Student: What is the target, and where does the binder sit?

Tutor: It is the large ribosomal subunit protein uL6 from Beijerinckia indica subsp. indica. The site is a largely helical surface, with nonpolar side chains in the middle and lysines and arginines around the edges. Every structure and binding effect here is computed rather than measured.

Student: The target sequence is: MSRIGKKPVVIPAGVTAKVEGQAISVKGGKGELHFTAPDYVSVALEGTQIAVSPRSEDKKARAAWGMTRSIVNNLVIGVSQGFERKLEITGVGYKAAVQGKNLQLSLGYSHDISFPIPDGIAIAAPKPTEVSITGIDKQRVGQIAAEIRALRPPEPYKGKGVKYAGEFIFRKEGKKK

The starting binder, a 77-residue miniprotein, is: DDEEEEDEEFQDLILAMMVFLENFPEMFPDYEKIRALLEKYSDSSKEEFLEDMEEDPEARRHYEKIKEYFEEFERDQ

Modelled complex:
Amino acid sequence: MSRIGKKPVVIPAGVTAKVEGQAISVKGGKGELHFTAPDYVSVALEGTQIAVSPRSEDKKARAAWGMTRSIVNNLVIGVSQGFERKLEITGVGYKAAVQGKNLQLSLGYSHDISFPIPDGIAIAAPKPTEVSITGIDKQRVGQIAAEIRALRPPEPYKGKGVKYAGEFIFRKEGKKK
Amino acid sequence: DDEEEEDEEFQDLILAMMVFLENFPEMFPDYEKIRALLEKYSDSSKEEFLEDMEEDPEARRHYEKIKEYFEEFERDQ
Repeated sequence: MSRIGKKPVVIPAGVTAKVEGQAISVKGGKGELHFTAPDYVSVALEGTQIAVSPRSEDKKARAAWGMTRSIVNNLVIGVSQGFERKLEITGVGYKAAVQGKNLQLSLGYSHDISFPIPDGIAIAAPKPTEVSITGIDKQRVGQIAAEIRALRPPEPYKGKGVKYAGEFIFRKEGKKK
Repeated sequence: DDEEEEDEEFQDLILAMMVFLENFPEMFPDYEKIRALLEKYSDSSKEEFLEDMEEDPEARRHYEKIKEYFEEFERDQ
């Protein structure tokens, strides 16, 4: 991942940011997030923007610079708009439903799966074949989506399983082609 | 040439994944194994990496996991 990470992160109206040393706090309409930047970079609050700069010219510092800018940007988006990741379920009899604080899944095993919904994460199943994960922390939303997908990842022949919405599944043909 | 550019892009990707791993170590119960894998190939050619992954399914599984989480983190929303 190559970044021209020169653009500061703009803080929109309704979002408050605080930078103390390497610690960044961002608060908006949907909540508050915290992040501590690695020593490879410096961070500064400059008016209505957060600026991120590398502390040295080596490749590690430049990579951390790009990643840190992305993380800080995601904090701002998360507390103002939030993040969502959708999953799709394919397979006869495969389904998902939210019951209380658990996502219940039938994925072709001899038993059903009860996935506890973590604090700070909302999970919905608008259809039995669709799961929506939302939250303000992009890393956590992505992690939870990946954990649910891992319960039965898509197989390469019929595509049965849990996949990310829009995910390309490389499909193998059967024997003899 | 195209091979050097392709190797540089691969090495940049490995480095980006190492930075991601270091920022979110709690995501990865196999943190030490994943870190060791990324360090081993941090200055390797893409061809060397692909050949090694064909011969080591366990290493490939660790790589595919960090790659999946990194790509989902990098997705535009």

How do they meet?

Tutor: Binder helices 1 and 4 supply most of the contacts. The binder's V19, F20, F24 and F73 gather around target M67 and I71, while its D12, E22, E68 and E72 pair with target K59, K60, R149 and R85, respectively. This design is the current lead, and each set of binder replacements is compared with whichever design leads at the time.

Student: What does F20->D do?

Tutor: The predicted effect is strongly negative. F20, in helix 1, rests against target M67, and with aspartate there the binder has no reliable modelled placement. A small, charged group is probably a poor substitute for a ring beside that greasy methionine.

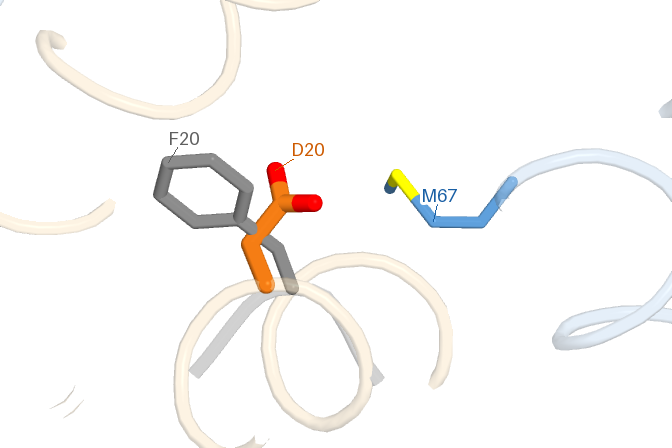
F20->D overlaid on the earlier pose near target M67, with the old side chain gray, the new one orange and target residues blue. Only one of the repeated predictions is pictured each time, with dashes for its possible hydrogen bonds; the text counts only contacts that most of the models share.

Student: And L13->V?

Tutor: It scores about level with the current lead. Neither side chain at this helix 1 position touches the target consistently, so shortening it plausibly costs the interface nothing.

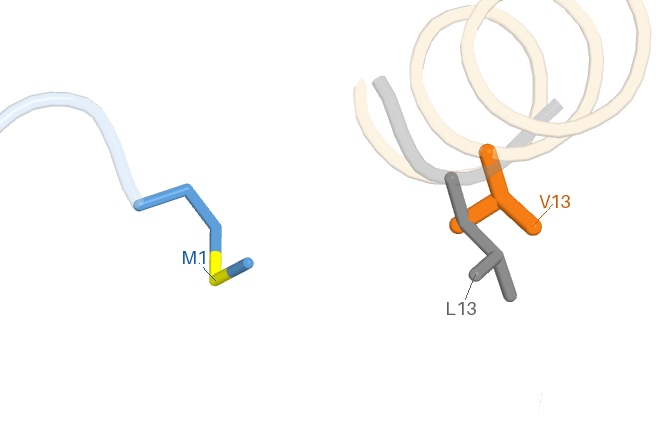
L13->V, with target M1.

Student: How does F24->N fare?

Tutor: It scores far below the current lead. F24, in the loop after helix 1, lies against target I71 and Q139. Losing its broad nonpolar face may be the cost here, though the variant's pose is too uncertain to show what asparagine does.

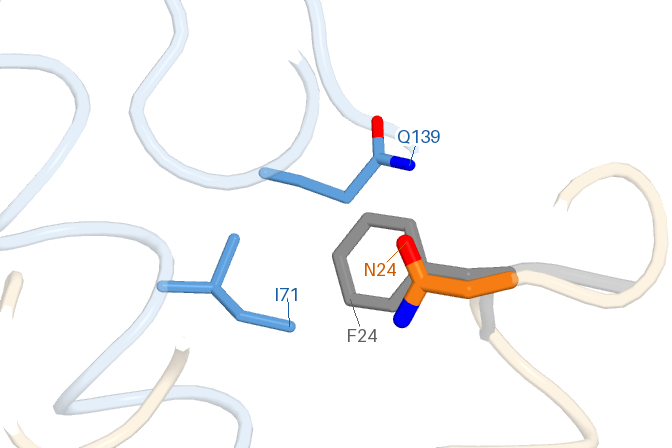
F24->N overlaid on the earlier pose, with target I71 and Q139.

Student: What about E22->Y?

Tutor: The modelled interaction gets much weaker. E22, in helix 1, forms a salt bridge with target K60. Tyrosine removes the charge and adds a bulky ring, but with no dependable pose, this design cannot tell us which matters.

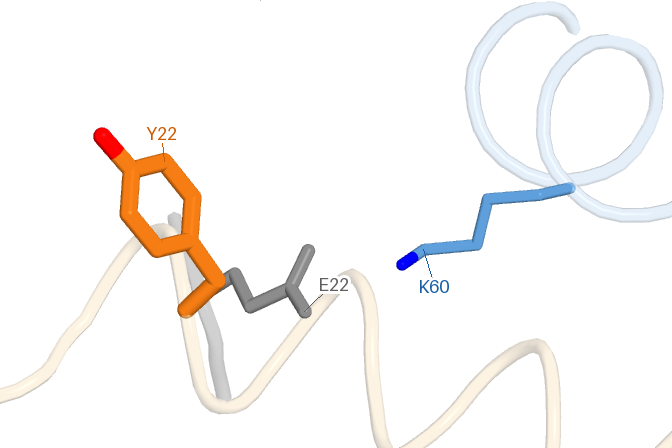
E22->Y overlaid on the earlier pose, with target K60.

Student: Suppose E72->S, E74->D and R75->E come together.

Tutor: The predicted effect is neutral, so none is kept. In helix 4, S72 makes only a hydrogen bond to target R85, where E72 had a salt bridge and also touched target Y164. In the following loop, E75 turns a like-charge encounter with R85 into a salt bridge. Binder position 74 only grazes the target either way. Gains and losses may cancel.

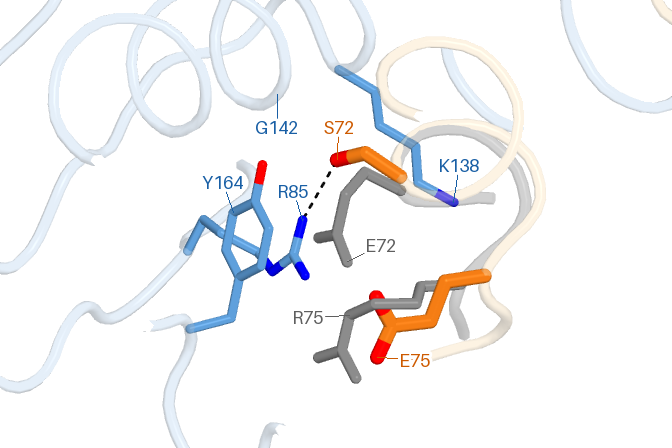
E72->S and R75->E, with target R85, K138, G142 and Y164.

Student: And N23->L with E72->L and R75->E?

Tutor: This design scores above the current lead and takes its place, carrying all three forward. In helix 1, N23 touched target F35 and I71, whereas L23 meets target P38 and M67. L72 gives up the salt bridge to target R85 but lies against target G142 and Y164, while E75 pairs with R85 instead. Binder E22 also gains a hydrogen bond to target Y40, and binder L15 loses target A63. Better nonpolar packing with the charge pair preserved is a plausible reason, but no replacement can take the credit alone.

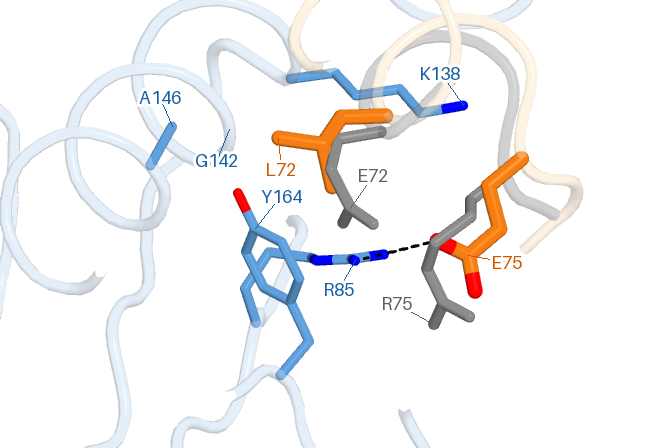
E72->L and R75->E, with target R85, K138, G142, A146 and Y164.

Student: What happens with A16->D, M27->L and L72->D?

Tutor: The predicted effect is sharply negative, and no trustworthy pose emerges. In the current lead, A16 brushes target M67, the loop residue M27 touches target Q143, and L72 covers target G142 and Y164. Placing aspartates against nonpolar surface could be costly, although the replacements cannot be separated.

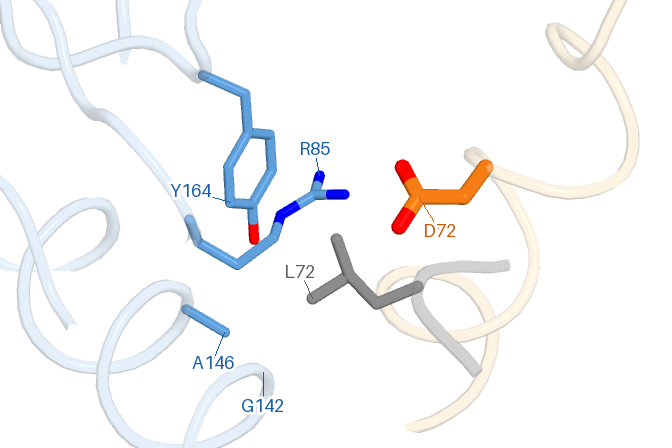
L72->D overlaid on the earlier pose, with target R85, G142, A146 and Y164.

Student: What does A16->H do by itself?

Tutor: The modelled interaction gets stronger, and H16 joins the current lead. Alanine scarcely reaches target M67 from helix 1, whereas histidine settles against both M67 and target A63, so its ring probably fills spare room. Binder F73 also gains contact with target S70. The salt bridge between binder D12 and target K59 disappears, evidently an affordable loss.

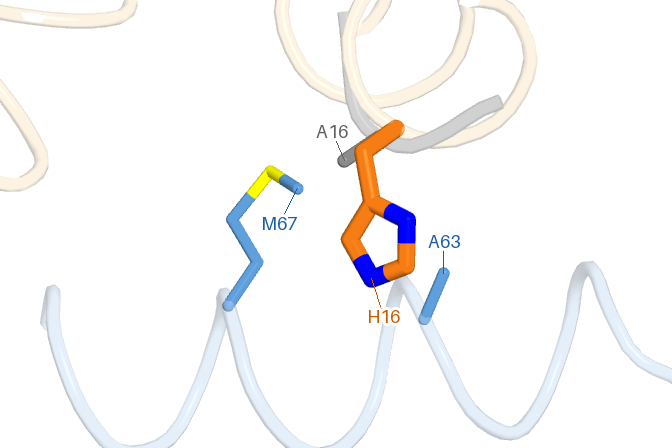
A16->H, with target A63 and M67.

Student: How about H62->Y?

Tutor: The modelled interaction is essentially unchanged. This helix 4 position makes no lasting contact with the target as either residue, so the larger ring seems to have nothing to act on.

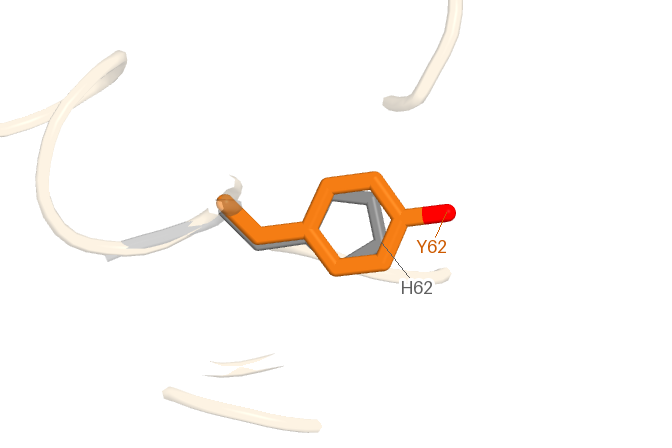
H62->Y, with no target residue close enough to draw.

Student: What comes of F24->N, M27->L and E55->K together?

Tutor: They score about the same as the current lead, which stays. N24 loses target I71 but hydrogen-bonds to target Q139. L27 keeps methionine's contacts with target Q139 and Q143 and adds a backbone hydrogen bond to Q143. Position 55, in helix 3, stays clear of the target. Binder L23 now reaches target I71, perhaps covering for the missing ring. F24->N was very costly in the starting design, so its predicted effect apparently depends on the residues around it.

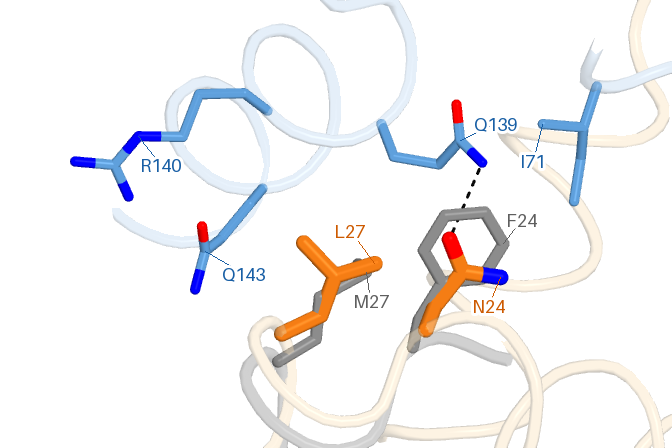
M27->L and F24->N, with target I71, Q139, R140 and Q143.

Student: And F73->M?

Tutor: There is no appreciable predicted effect, and F73 stays. The ring, in helix 4, touches target M67, S70, I71 and Q139. Methionine retains M67, I71 and the backbone hydrogen bond to target K138, while binder L23 and F24 pick up target F35. A flexible nonpolar chain seems able to do the main job.

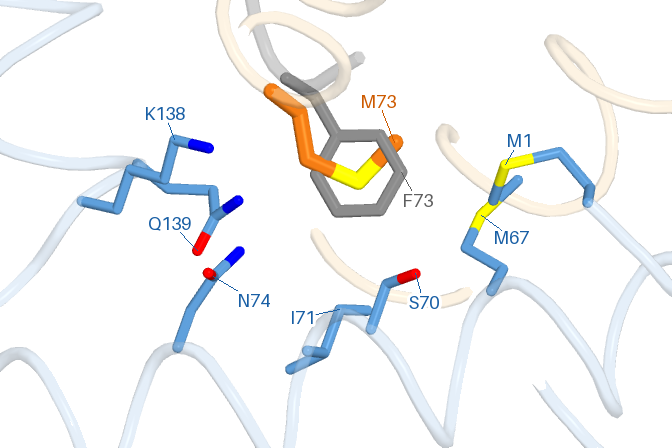
F73->M, with target residues including M67, S70, I71, K138 and Q139.

Student: What if L72->E restores the original residue?

Tutor: That scores below the current lead. Glutamate regains the salt bridge to target R85 but gives up leucine's contacts with target G142 and Y164. Nearby, binder E68 loses its salt bridge to target R149 and its hydrogen bond to Y164. Despite some new helix 1 contacts, this single replacement suggests that nonpolar packing is worth more here than another charge pair.

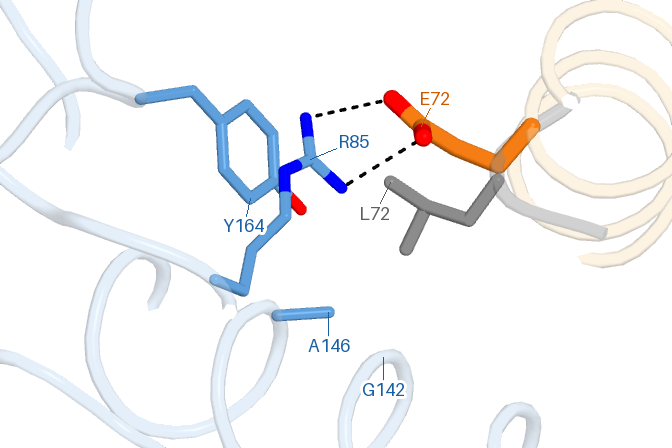
L72->E, with target R85, G142, A146 and Y164.

Student: How do E68->S, F73->L and Q77->R fare?

Tutor: The modelled interaction gets weaker. Serine, in helix 4, makes none of E68's contacts with target R149 and Y164. L73 still touches target M67, S70 and I71, but loses target Q139 and the backbone bond to target K138. At the binder's tail, R77 abandons Q77's contact with target F83. Binder L72 also slips off Y164. Any of these losses could contribute.

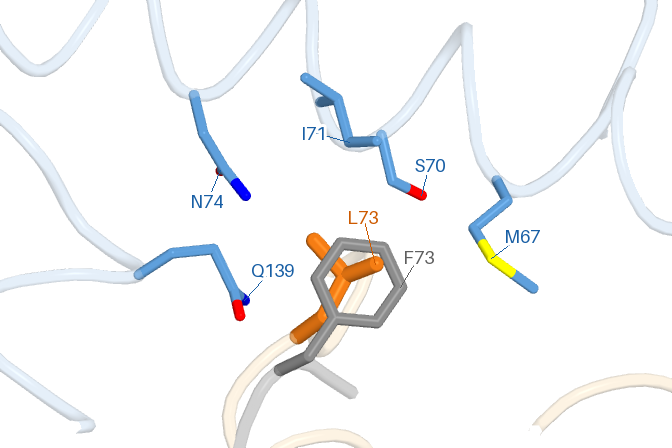
F73->L, with target M67, S70, I71, N74 and Q139.

Student: And H16->E, F24->Y and M27->L?

Tutor: Their predicted effect is negative. E16 keeps target A63 but loses target M67, and Y24 keeps target Q139 but loses target I71. L27 holds the same partners as methionine, while binder L23 trades M67 for target F35. Thinner coverage of the nonpolar centre is a likely cause, though it cannot be pinned on one replacement.

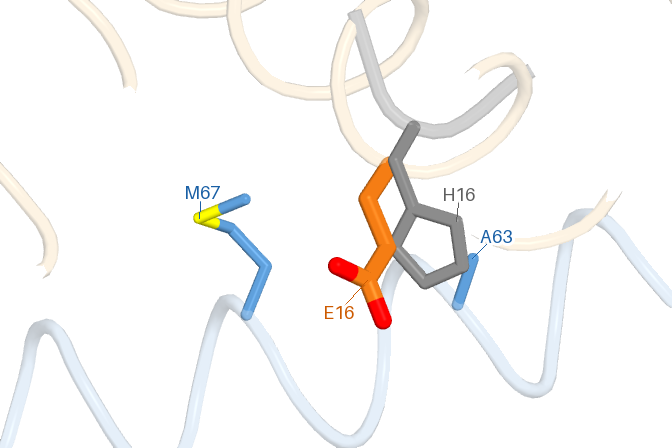
H16->E, with target A63 and M67.

Student: What does the charge reversal E75->K do?

Tutor: It scores on a par with the current lead. Lysine loses the salt bridge to target R85 but keeps the backbone hydrogen bond to target K138. The charge pair therefore seems to add little, perhaps because water competes for it at the edge of the site.

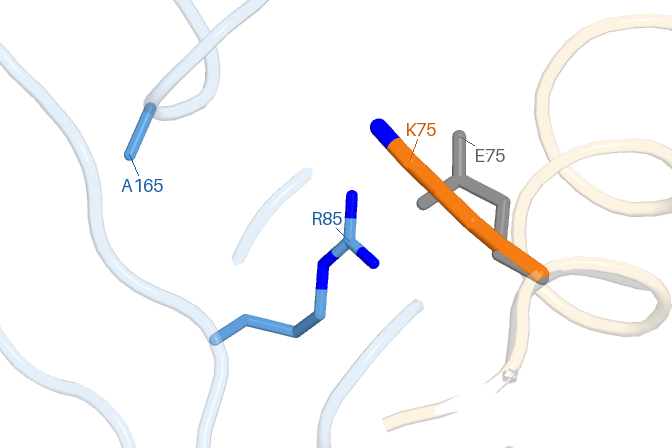
E75->K, with target R85 and A165.

Student: What about E22->Q?

Tutor: The predicted effect is negligible. E22 bonds to target Y40 and K60, whereas glutamine merely skims Y40. Since the charge looks dispensable here, tyrosine's earlier penalty may reflect its bulk, although that replacement was made in the starting design.

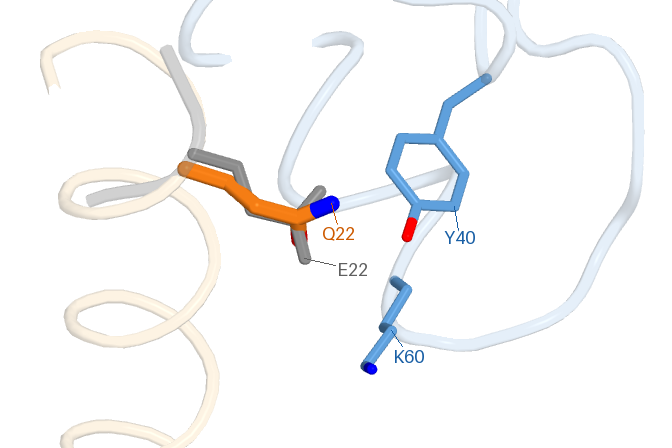
E22->Q, with target Y40 and K60.

Student: Take F24->W, Y69->T and Q77->Y together.

Tutor: That design scores far below the current lead. W24 still touches target I71 and Q139, but T69, in helix 4, hardly reaches target Q143 and A146, which the tyrosine covered. Y77 loses target F83. Binder F73 also comes off target M67 and S70, and binder E75 loses its backbone bond to target K138. The pattern suggests a loosening of helix 4 and the tail, without identifying which replacement causes it.

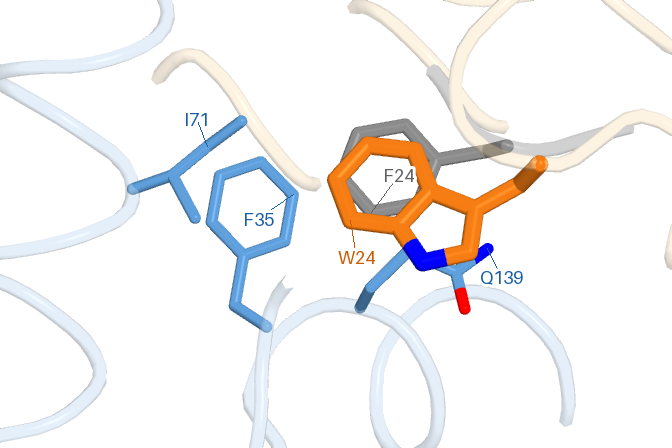
F24->W, with target F35, I71 and Q139.

Student: And E22->D?

Tutor: The modelled interaction holds about steady, so E22 stays. The shorter aspartate loses both target Y40 and K60, and binder R35 now sits near the similarly charged K60. Once again, those polar bonds appear to contribute little.

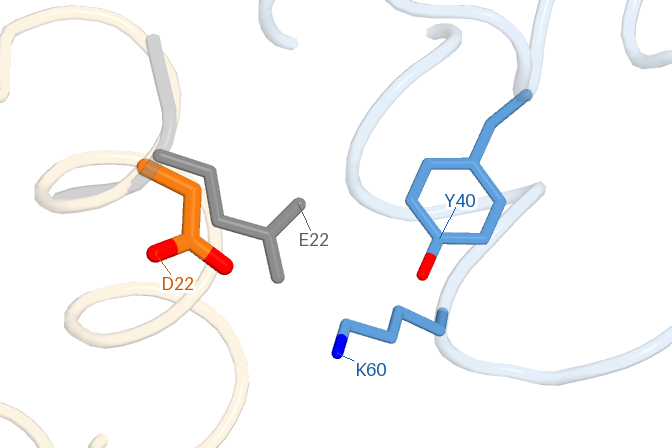
E22->D, with target Y40 and K60.

Student: Which design comes out best overall?

Tutor: The one carrying A16->H, N23->L, E72->L and R75->E. It scores far above the start, and its predicted interface is confident.

Its sequence is: DDEEEEDEEFQDLILHMMVFLELFPEMFPDYEKIRALLEKYSDSSKEEFLEDMEEDPEARRHYEKIKEYFELFEEDQ

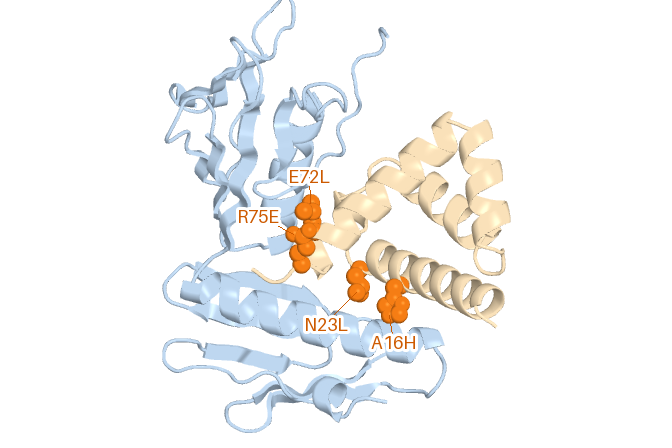
The whole final complex, with the target pale blue, the binder pale orange and the side chains that differ from the start as orange spheres.

Student: So what does this target want from a binder?

Tutor: The predictions favor generous, mostly nonpolar coverage of target M67 and its neighbours. The binder's H16, V19, F20, L23, F24 and F73 provide it. Histidine does better than alanine at 16, and either phenylalanine or methionine suits 73. Phenylalanine is the safer choice at 24, where asparagine is tolerated only alongside other changes.

On the neighbouring patch, they favor leucine at binder position 72, against target G142 and Y164. Binder E68, pairing with target R149, and Y69, covering target Q143 and A146, look worth keeping, though each is replaced only in combination.

The binder's edges are more forgiving: position 22 accepts glutamate, glutamine or aspartate, and 75 accepts either charge. The predictions argue against aspartate at 20, tyrosine at 22, glutamate at 72 and, less certainly, acids at 16. Although the target's rim is positively charged, they do not favor giving up nonpolar packing to gain a salt bridge.